# Side-chain replacements in a minibinder against a helix-turn-helix regulator

The target is a helix-turn-helix transcriptional regulator from Eubacteriales.

Target sequence: MTVSERILRLIDESNLTQKEFSERTGIPQSTISDWRKKATNPSSDKILIICKTLNVTPEWLLSGVEEDGGRANKPEYYVVGKESEMGKLLTGYSKLDNAQRDRVMGYVRALMDIGMLDKKEK

Starting binder sequence: SEQEKENQKLFNEFDEFFYKQVAEQKKEVKKKGPMSKKQQLEFANQAVKGMEEGMKGYSKASRESFEKTITVLQRIFRAMHAMQ

In silico complex, binder last:
Amino acid sequence: MTVSERILRLIDESNLTQKEFSERTGIPQSTISDWRKKATNPSSDKILIICKTLNVTPEWLLSGVEEDGGRANKPEYYVVGKESEMGKLLTGYSKLDNAQRDRVMGYVRALMDIGMLDKKEK
Amino acid sequence: SEQEKENQKLFNEFDEFFYKQVAEQKKEVKKKGPMSKKQQLEFANQAVKGMEEGMKGYSKASRESFEKTITVLQRIFRAMHAMQ
Repeated sequence: MTVSERILRLIDESNLTQKEFSERTGIPQSTISDWRKKATNPSSDKILIICKTLNVTPEWLLSGVEEDGGRANKPEYYVVGKESEMGKLLTGYSKLDNAQRDRVMGYVRALMDIGMLDKKEK
Repeated sequence: SEQEKENQKLFNEFDEFFYKQVAEQKKEVKKKGPMSKKQQLEFANQAVKGMEEGMKGYSKASRESFEKTITVLQRIFRAMHAMQ
């Protein structure tokens, strides 16, 4: 069973339409149709968003081998490019020690408390 | 170590500075209402600028360590601004 065949089976099991899956993943419907018609596989850069959307592990999706909690116990995560501003933020934050990480998060919370999100209370 | 003690002192002084600035701004928000997006960015930039000025009395090693933390903080401020 190919990777795309497992994805299509999961979409059907999840009661998602092809359109809904396309909207959640950002993958065009025509690309998903190609998986059915041409038995092509998704590009490697789409694997994580597909797994997040279908609540499965990348290990299960790529191999088809079920492990304890593998299919149903997807960890939640976001995918960011390391050259993006968010990627550079995560890289820089990960290089701080725990004391500095806590300090930064304390500053962020304090800024949010004074209306950093520009919300007005009526 | 002595370097670790100096680093701790520098960061504690900037905690005091930062939270003092936040407390003062919180009073202004209570009186005048929520800050605009521009005012939020200006406040964040002034806080970082004050931290950068305050570190000039510290060793080069302490300033370098502090700059890593300040860089992360600046990226967070930019990200928060961009989300609005």

All structures and outcomes here are computed predictions, and none comes from a binding measurement.

## 1. F11M

What happens when methionine replaces Phe11 in the binder's first helix?

Prediction: Binding is unchanged relative to the parent, meaning the best design so far, here the starting sequence. Phe11 rests against target Gln100 and Arg103, while methionine keeps only Arg103. New contacts elsewhere, including binder Phe66 with Gln100, may compensate. The parent stays.

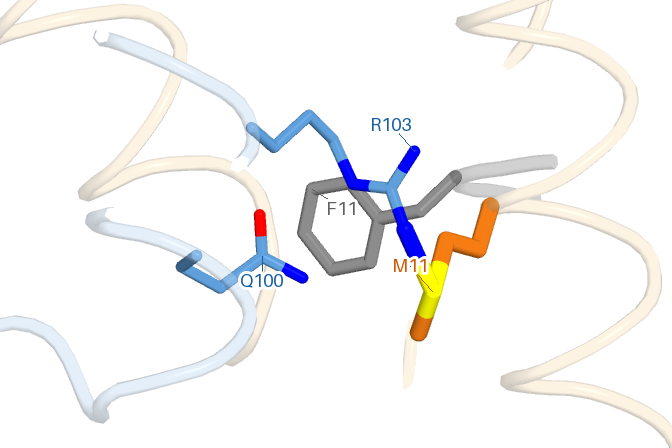
F11M beside target Gln100 and Arg103, with the old side chain gray, the new one orange and target residues blue. Dashes in these pictures mark polar contacts in a single prediction; a bond that most other predictions lack is treated as absent in the text.

## 2. F11L

How does leucine fare at the same position?

Prediction: The calculation has no clear preference. Leucine also keeps target Arg103 and gives up Gln100, suggesting that the aromatic ring is dispensable. The replacement is not kept.

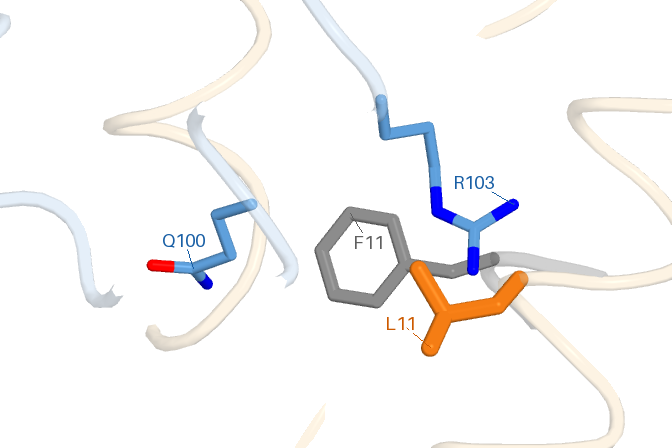
F11L with target Gln100 and Arg103.

## 3. M51V

Does exchanging Met51 for valine in the binder's second helix matter?

Prediction: Computed affinity stays about level. Neither side chain makes steady contact with the target, which may explain the indifference. Met51 remains.

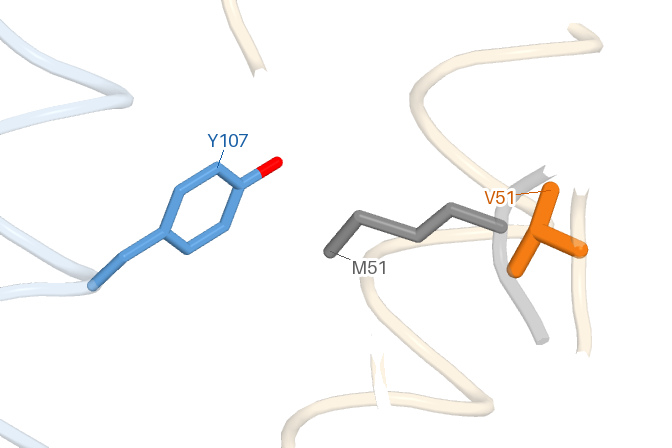
M51V with target Tyr107.

## 4. A79I

What follows when Ala79, in the binder's third helix, becomes isoleucine?

Prediction: Computed binding is improved. Alanine only grazes target Leu89, whereas isoleucine lies against Glu85, Met86 and Leu89. The larger hydrophobic side chain probably covers surface that a methyl group leaves exposed. This design becomes the parent.

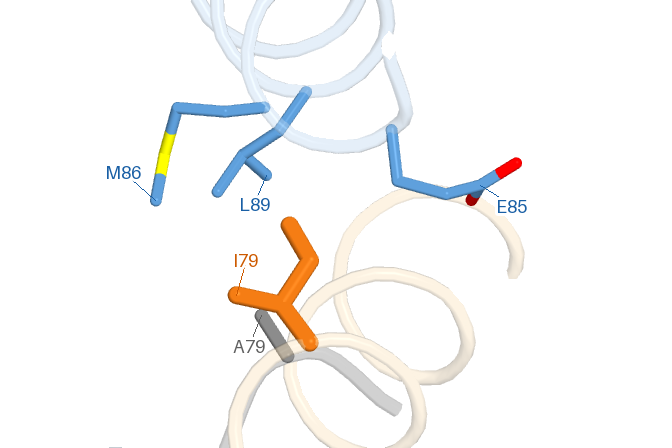
A79I with target Glu85, Met86 and Leu89.

## 5. F11A

What is the effect of shortening binder Phe11 to alanine?

Prediction: Modelled affinity increases. Alanine gives up target Gln100 and scarcely reaches Arg103. Binder Phe14 and Asp15 gain backbone hydrogen bonds to target Tyr107, and binder Phe66 meets Gln100, although some packing on target Tyr107 and Ile114 is lost. Less bulk may let the first helix settle differently. F11A is carried forward.

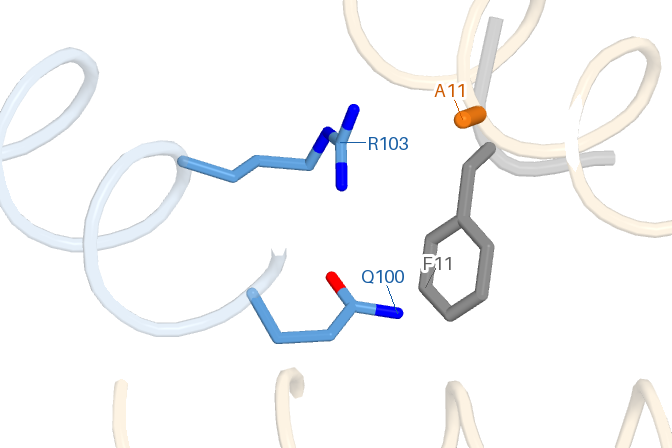
F11A with target Gln100 and Arg103.

## 6. A11E

How does glutamate compare with the binder's Ala11?

Prediction: Computed binding is weaker. Glutamate packs against target Arg103 and forms a salt bridge with it, but the backbone hydrogen bonds to target Tyr107 disappear, as does binder Phe66's contact with Gln100. The charge pair apparently does not repay the loss of that arrangement. Ala11 stays.

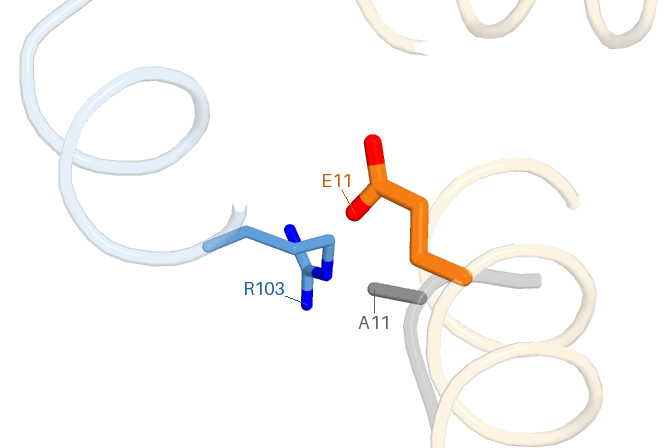
A11E with target Arg103.

## 7. F66G

What if Phe66, in the binder's third helix, becomes glycine?

Prediction: Modelled binding is essentially unchanged. Target Gln100 loses its contacts with binder Phe66 and Thr69 but gains hydrogen bonds to binder Ser65. One way of holding this glutamine may substitute for another. The parent retains Phe66.

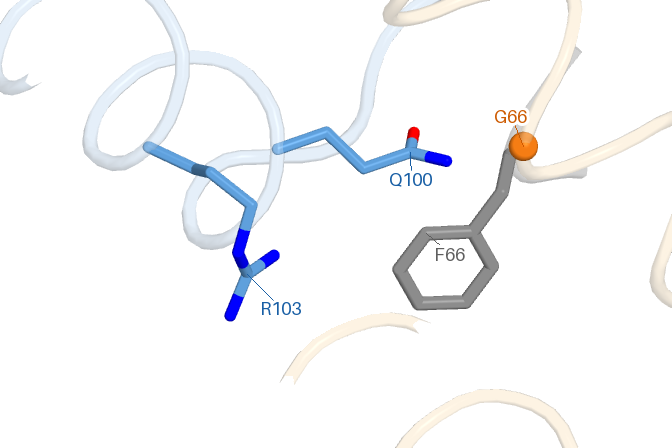
F66G with target Gln100 and Arg103.

## 8. S65L

How does the binder respond to leucine in place of the neighboring Ser65?

Prediction: The calculation favors this design. Both residues only brush target Gln100, so the contacts do not explain the gain. Leucine's greater tendency to form helices is one possible reason. S65L joins A79I and F11A in the parent.

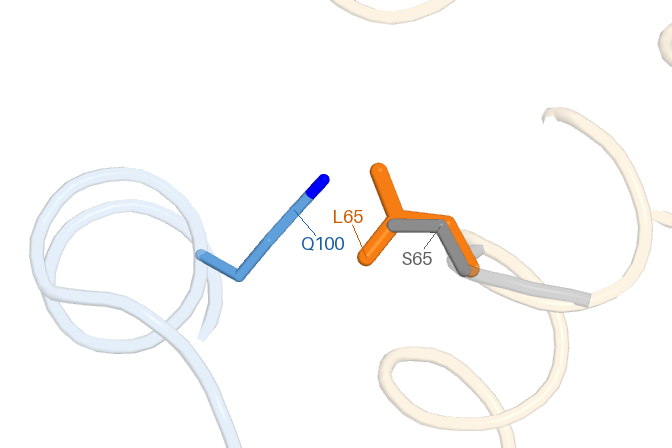
S65L with target Gln100.

## 9. F66I

With Leu65 in place, what does isoleucine do at binder position 66?

Prediction: Computed affinity decreases sharply. Isoleucine hardly reaches target Gln100, where phenylalanine rested, though binder Leu65 now packs there. Because glycine was tolerated, losing the ring seems an insufficient explanation. Isoleucine's branching near the backbone may suit this helix poorly, although the two replacements had different parents. Phe66 is kept.

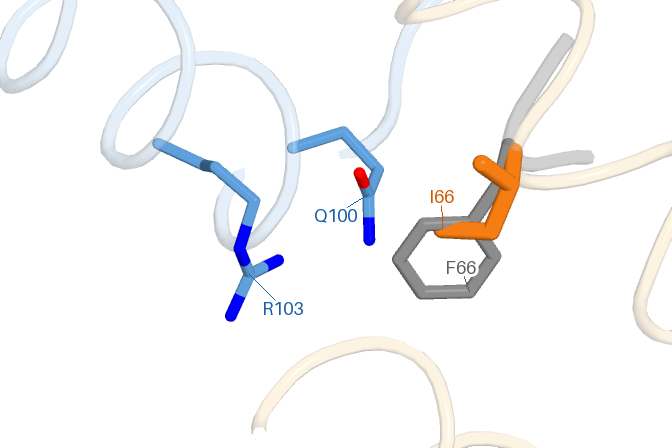
F66I with target Gln100 and Arg103.

## 10. F14L

What comes of replacing Phe14 with leucine in the binder's first helix?

Prediction: Modelled affinity is about the same. The backbone hydrogen bond from position 14 to target Tyr107 gives way to a marginal contact. Meanwhile, binder Leu65 meets target Gln100 and binder Phe66 meets target Arg103, perhaps offsetting the loss. The parent stands.

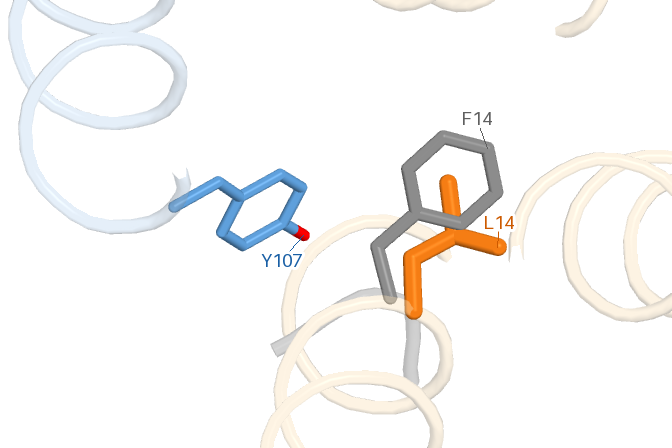
F14L with target Tyr107.

## 11. D15W

How does tryptophan perform in place of Asp15 in the binder's first helix?

Prediction: Computed binding is greatly reduced. Aspartate forms a salt bridge with target Arg103 and hydrogen bonds with Tyr107, whereas tryptophan merely leans on Tyr107. Hydrogen bonds from binder Phe14 to Tyr107 and from binder Tyr19 to target Gly106 also vanish. Aspartate seems to support a polar network that bulk cannot replace, and it is retained.

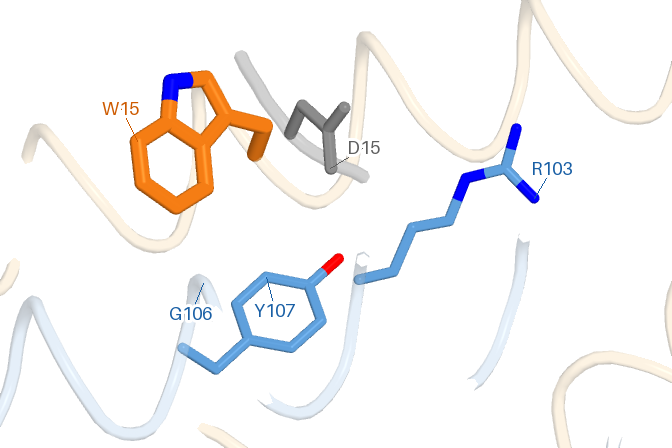
D15W with target Arg103, Gly106 and Tyr107.

## 12. A11Q

What happens with glutamine at binder position 11?

Prediction: The design is strongly disfavored by the calculation. Glutamine presses against target Arg103, which alanine barely reaches, and binder Phe14 loses its backbone hydrogen bond to target Tyr107. Alanine has outranked each longer residue tried here, suggesting that small size matters, though the contacts do not explain why this penalty is so large. Ala11 remains.

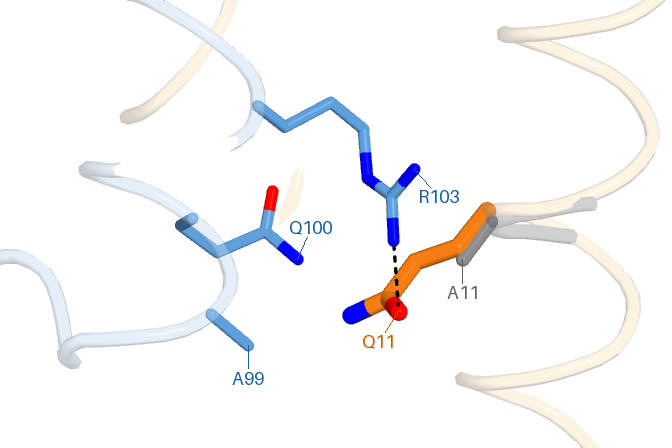
A11Q with target Ala99, Gln100 and Arg103.

## 13. D15L

What is the result of exchanging binder Asp15 for leucine?

Prediction: Modelled binding is much weaker. Leucine still touches target Tyr107, but the hydrogen bonds to it and the salt bridge to Arg103 are gone. Binder Tyr19 also releases target Gly106 and Tyr107. A new hydrogen bond from binder Gln8 to Arg103 apparently cannot compensate. Together with tryptophan, this points to a need for aspartate's polar chemistry. Asp15 stays.

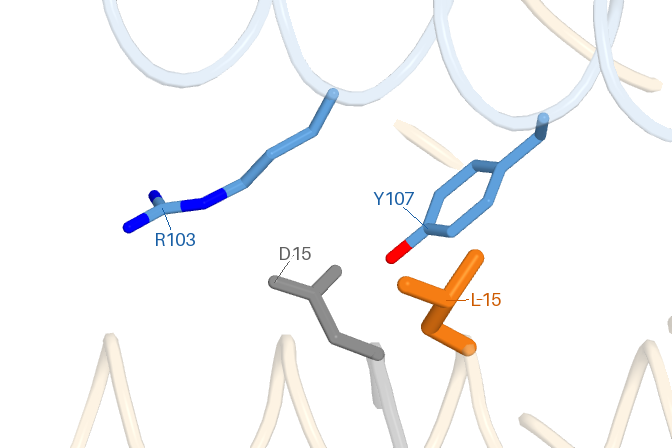
D15L with target Arg103 and Tyr107.

## 14. A44F

What if Ala44, in the binder's second helix, becomes phenylalanine?

Prediction: Computed binding is stronger. Alanine has no steady target contact, while the ring reaches target Leu111. Binder Met80 also gains target Met112, and target Leu117 gains packing from binder Gln84 and a backbone hydrogen bond from binder Gln40. The ring plausibly fills out a hydrophobic patch. This design is the new parent.

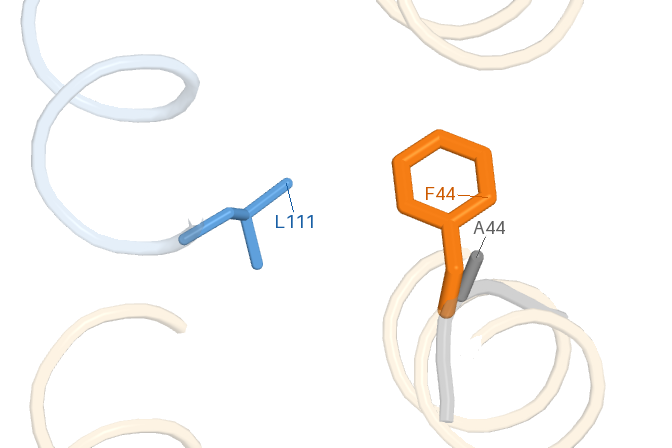
A44F with target Leu111.

## 15. L65K

How does lysine compare with leucine at binder position 65?

Prediction: The calculation rates them about equally. Leucine only skims target Gln100, whereas lysine lies along it and forms a salt bridge with target Asp97. The cost of desolvating and ordering lysine may cancel the benefit. Leu65 is retained.

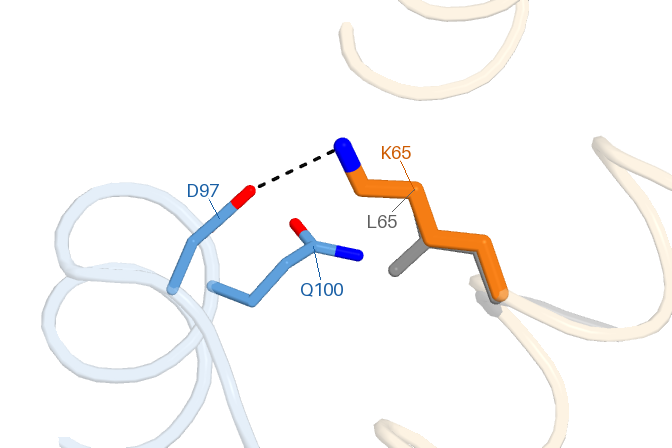
L65K with target Asp97 and Gln100.

## 16. Y19V

What follows when valine replaces Tyr19 in the binder's first helix?

Prediction: Computed affinity holds steady. Tyrosine hydrogen-bonds to the backbone of target Gly106 and rests on Tyr107 and Ala110. Valine makes no steady contact, and binder Phe14 loses its backbone hydrogen bond too. The contacts leave this tolerance unexplained. The parent keeps Tyr19.

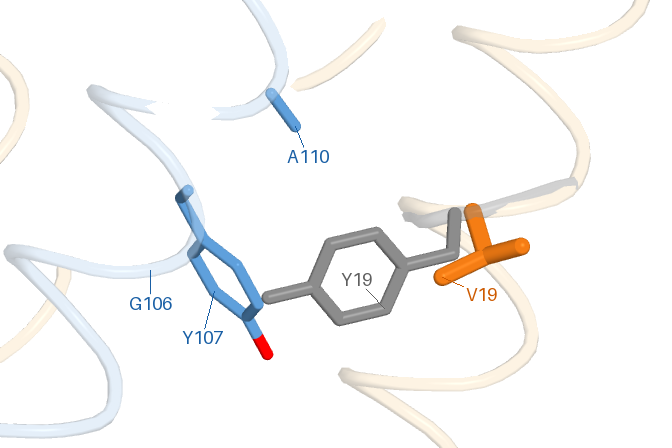
Y19V with target Gly106, Tyr107 and Ala110.

## 17. K26M

Does methionine in place of Lys26, in the binder's first helix, make a difference?

Prediction: Modelled binding is unchanged. Both side chains lie against target Ile114, so lysine's hydrocarbon stem probably supplies what methionine offers. Lys26 stays.

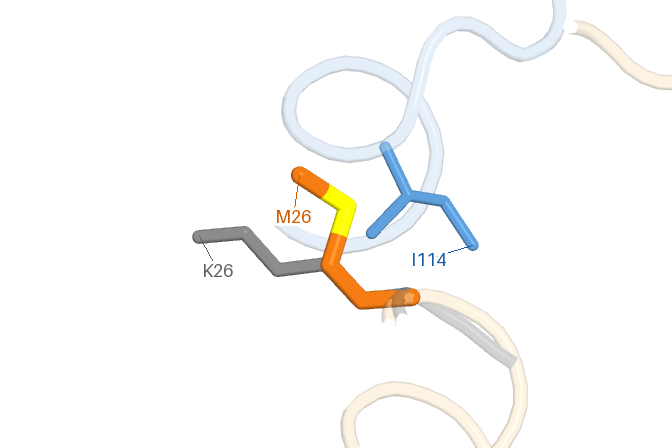
K26M with target Ile114.

## 18. H81F

What does phenylalanine do in place of His81 in the binder's third helix?

Prediction: It is neither favored nor disfavored by the calculation. Histidine's glancing contact with target Leu117 becomes fuller packing, and binder Met80 reaches target Val108. Leu117 already has other partners, so further coverage may add little. The replacement is not carried forward.

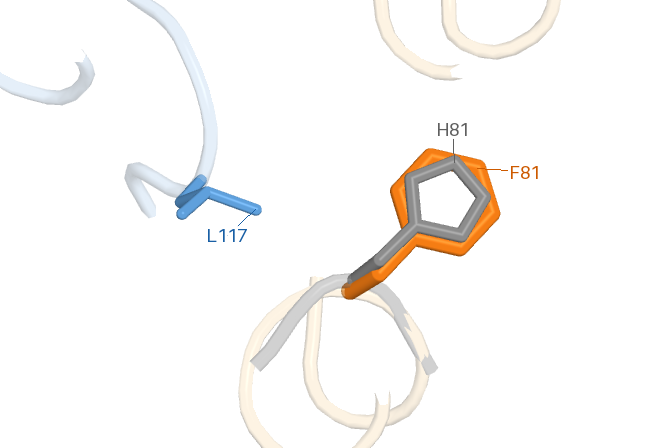
H81F with target Leu117.

## The resulting design

The best design is design 14, which combines F11A, A44F, S65L and A79I. Its predicted binding is much stronger than that of the start, and its interface is modelled with confidence.

Final sequence: SEQEKENQKLANEFDEFFYKQVAEQKKEVKKKGPMSKKQQLEFFNQAVKGMEEGMKGYSKASRELFEKTITVLQRIFRIMHAMQ

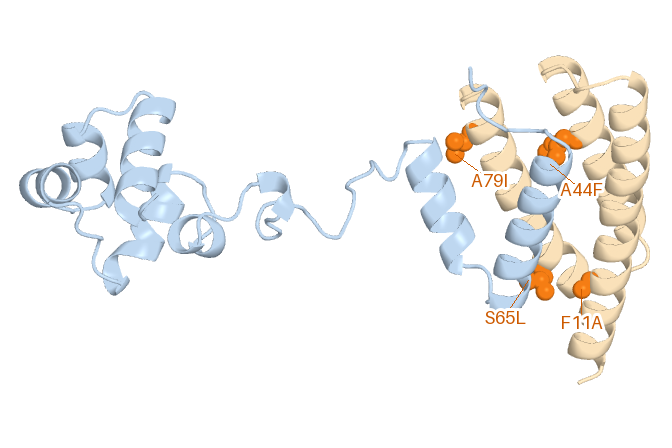
The whole final complex, with the target pale blue, the binder pale orange and side chains that differ from the start as orange spheres.

## What this target wants from a binder

The predictions favor broad hydrophobic coverage, with binder Ile79 against target Met86 and Leu89, and binder Phe44 against target Leu111. Binder Phe18, Phe43, Val72, Leu73, Ile76, Phe77 and Met80 supply much of the remaining modelled packing, and binder Arg75 and Arg78 pair with target Glu85, although none of these positions was varied.

At target Arg103 and Tyr107, the calculation favors the charge and hydrogen bonding of binder Asp15, with a small alanine nearby at position 11. Near target Gln100, it prefers leucine to serine at binder position 65, and lysine does about as well as leucine.

The predictions argue against large hydrophobic residues at binder position 15, glutamate or glutamine at 11, and isoleucine at 66. Positions 14, 19, 26, 51 and 81 each tolerate the replacement tried. An added contact, even a salt bridge, does not by itself raise predicted affinity.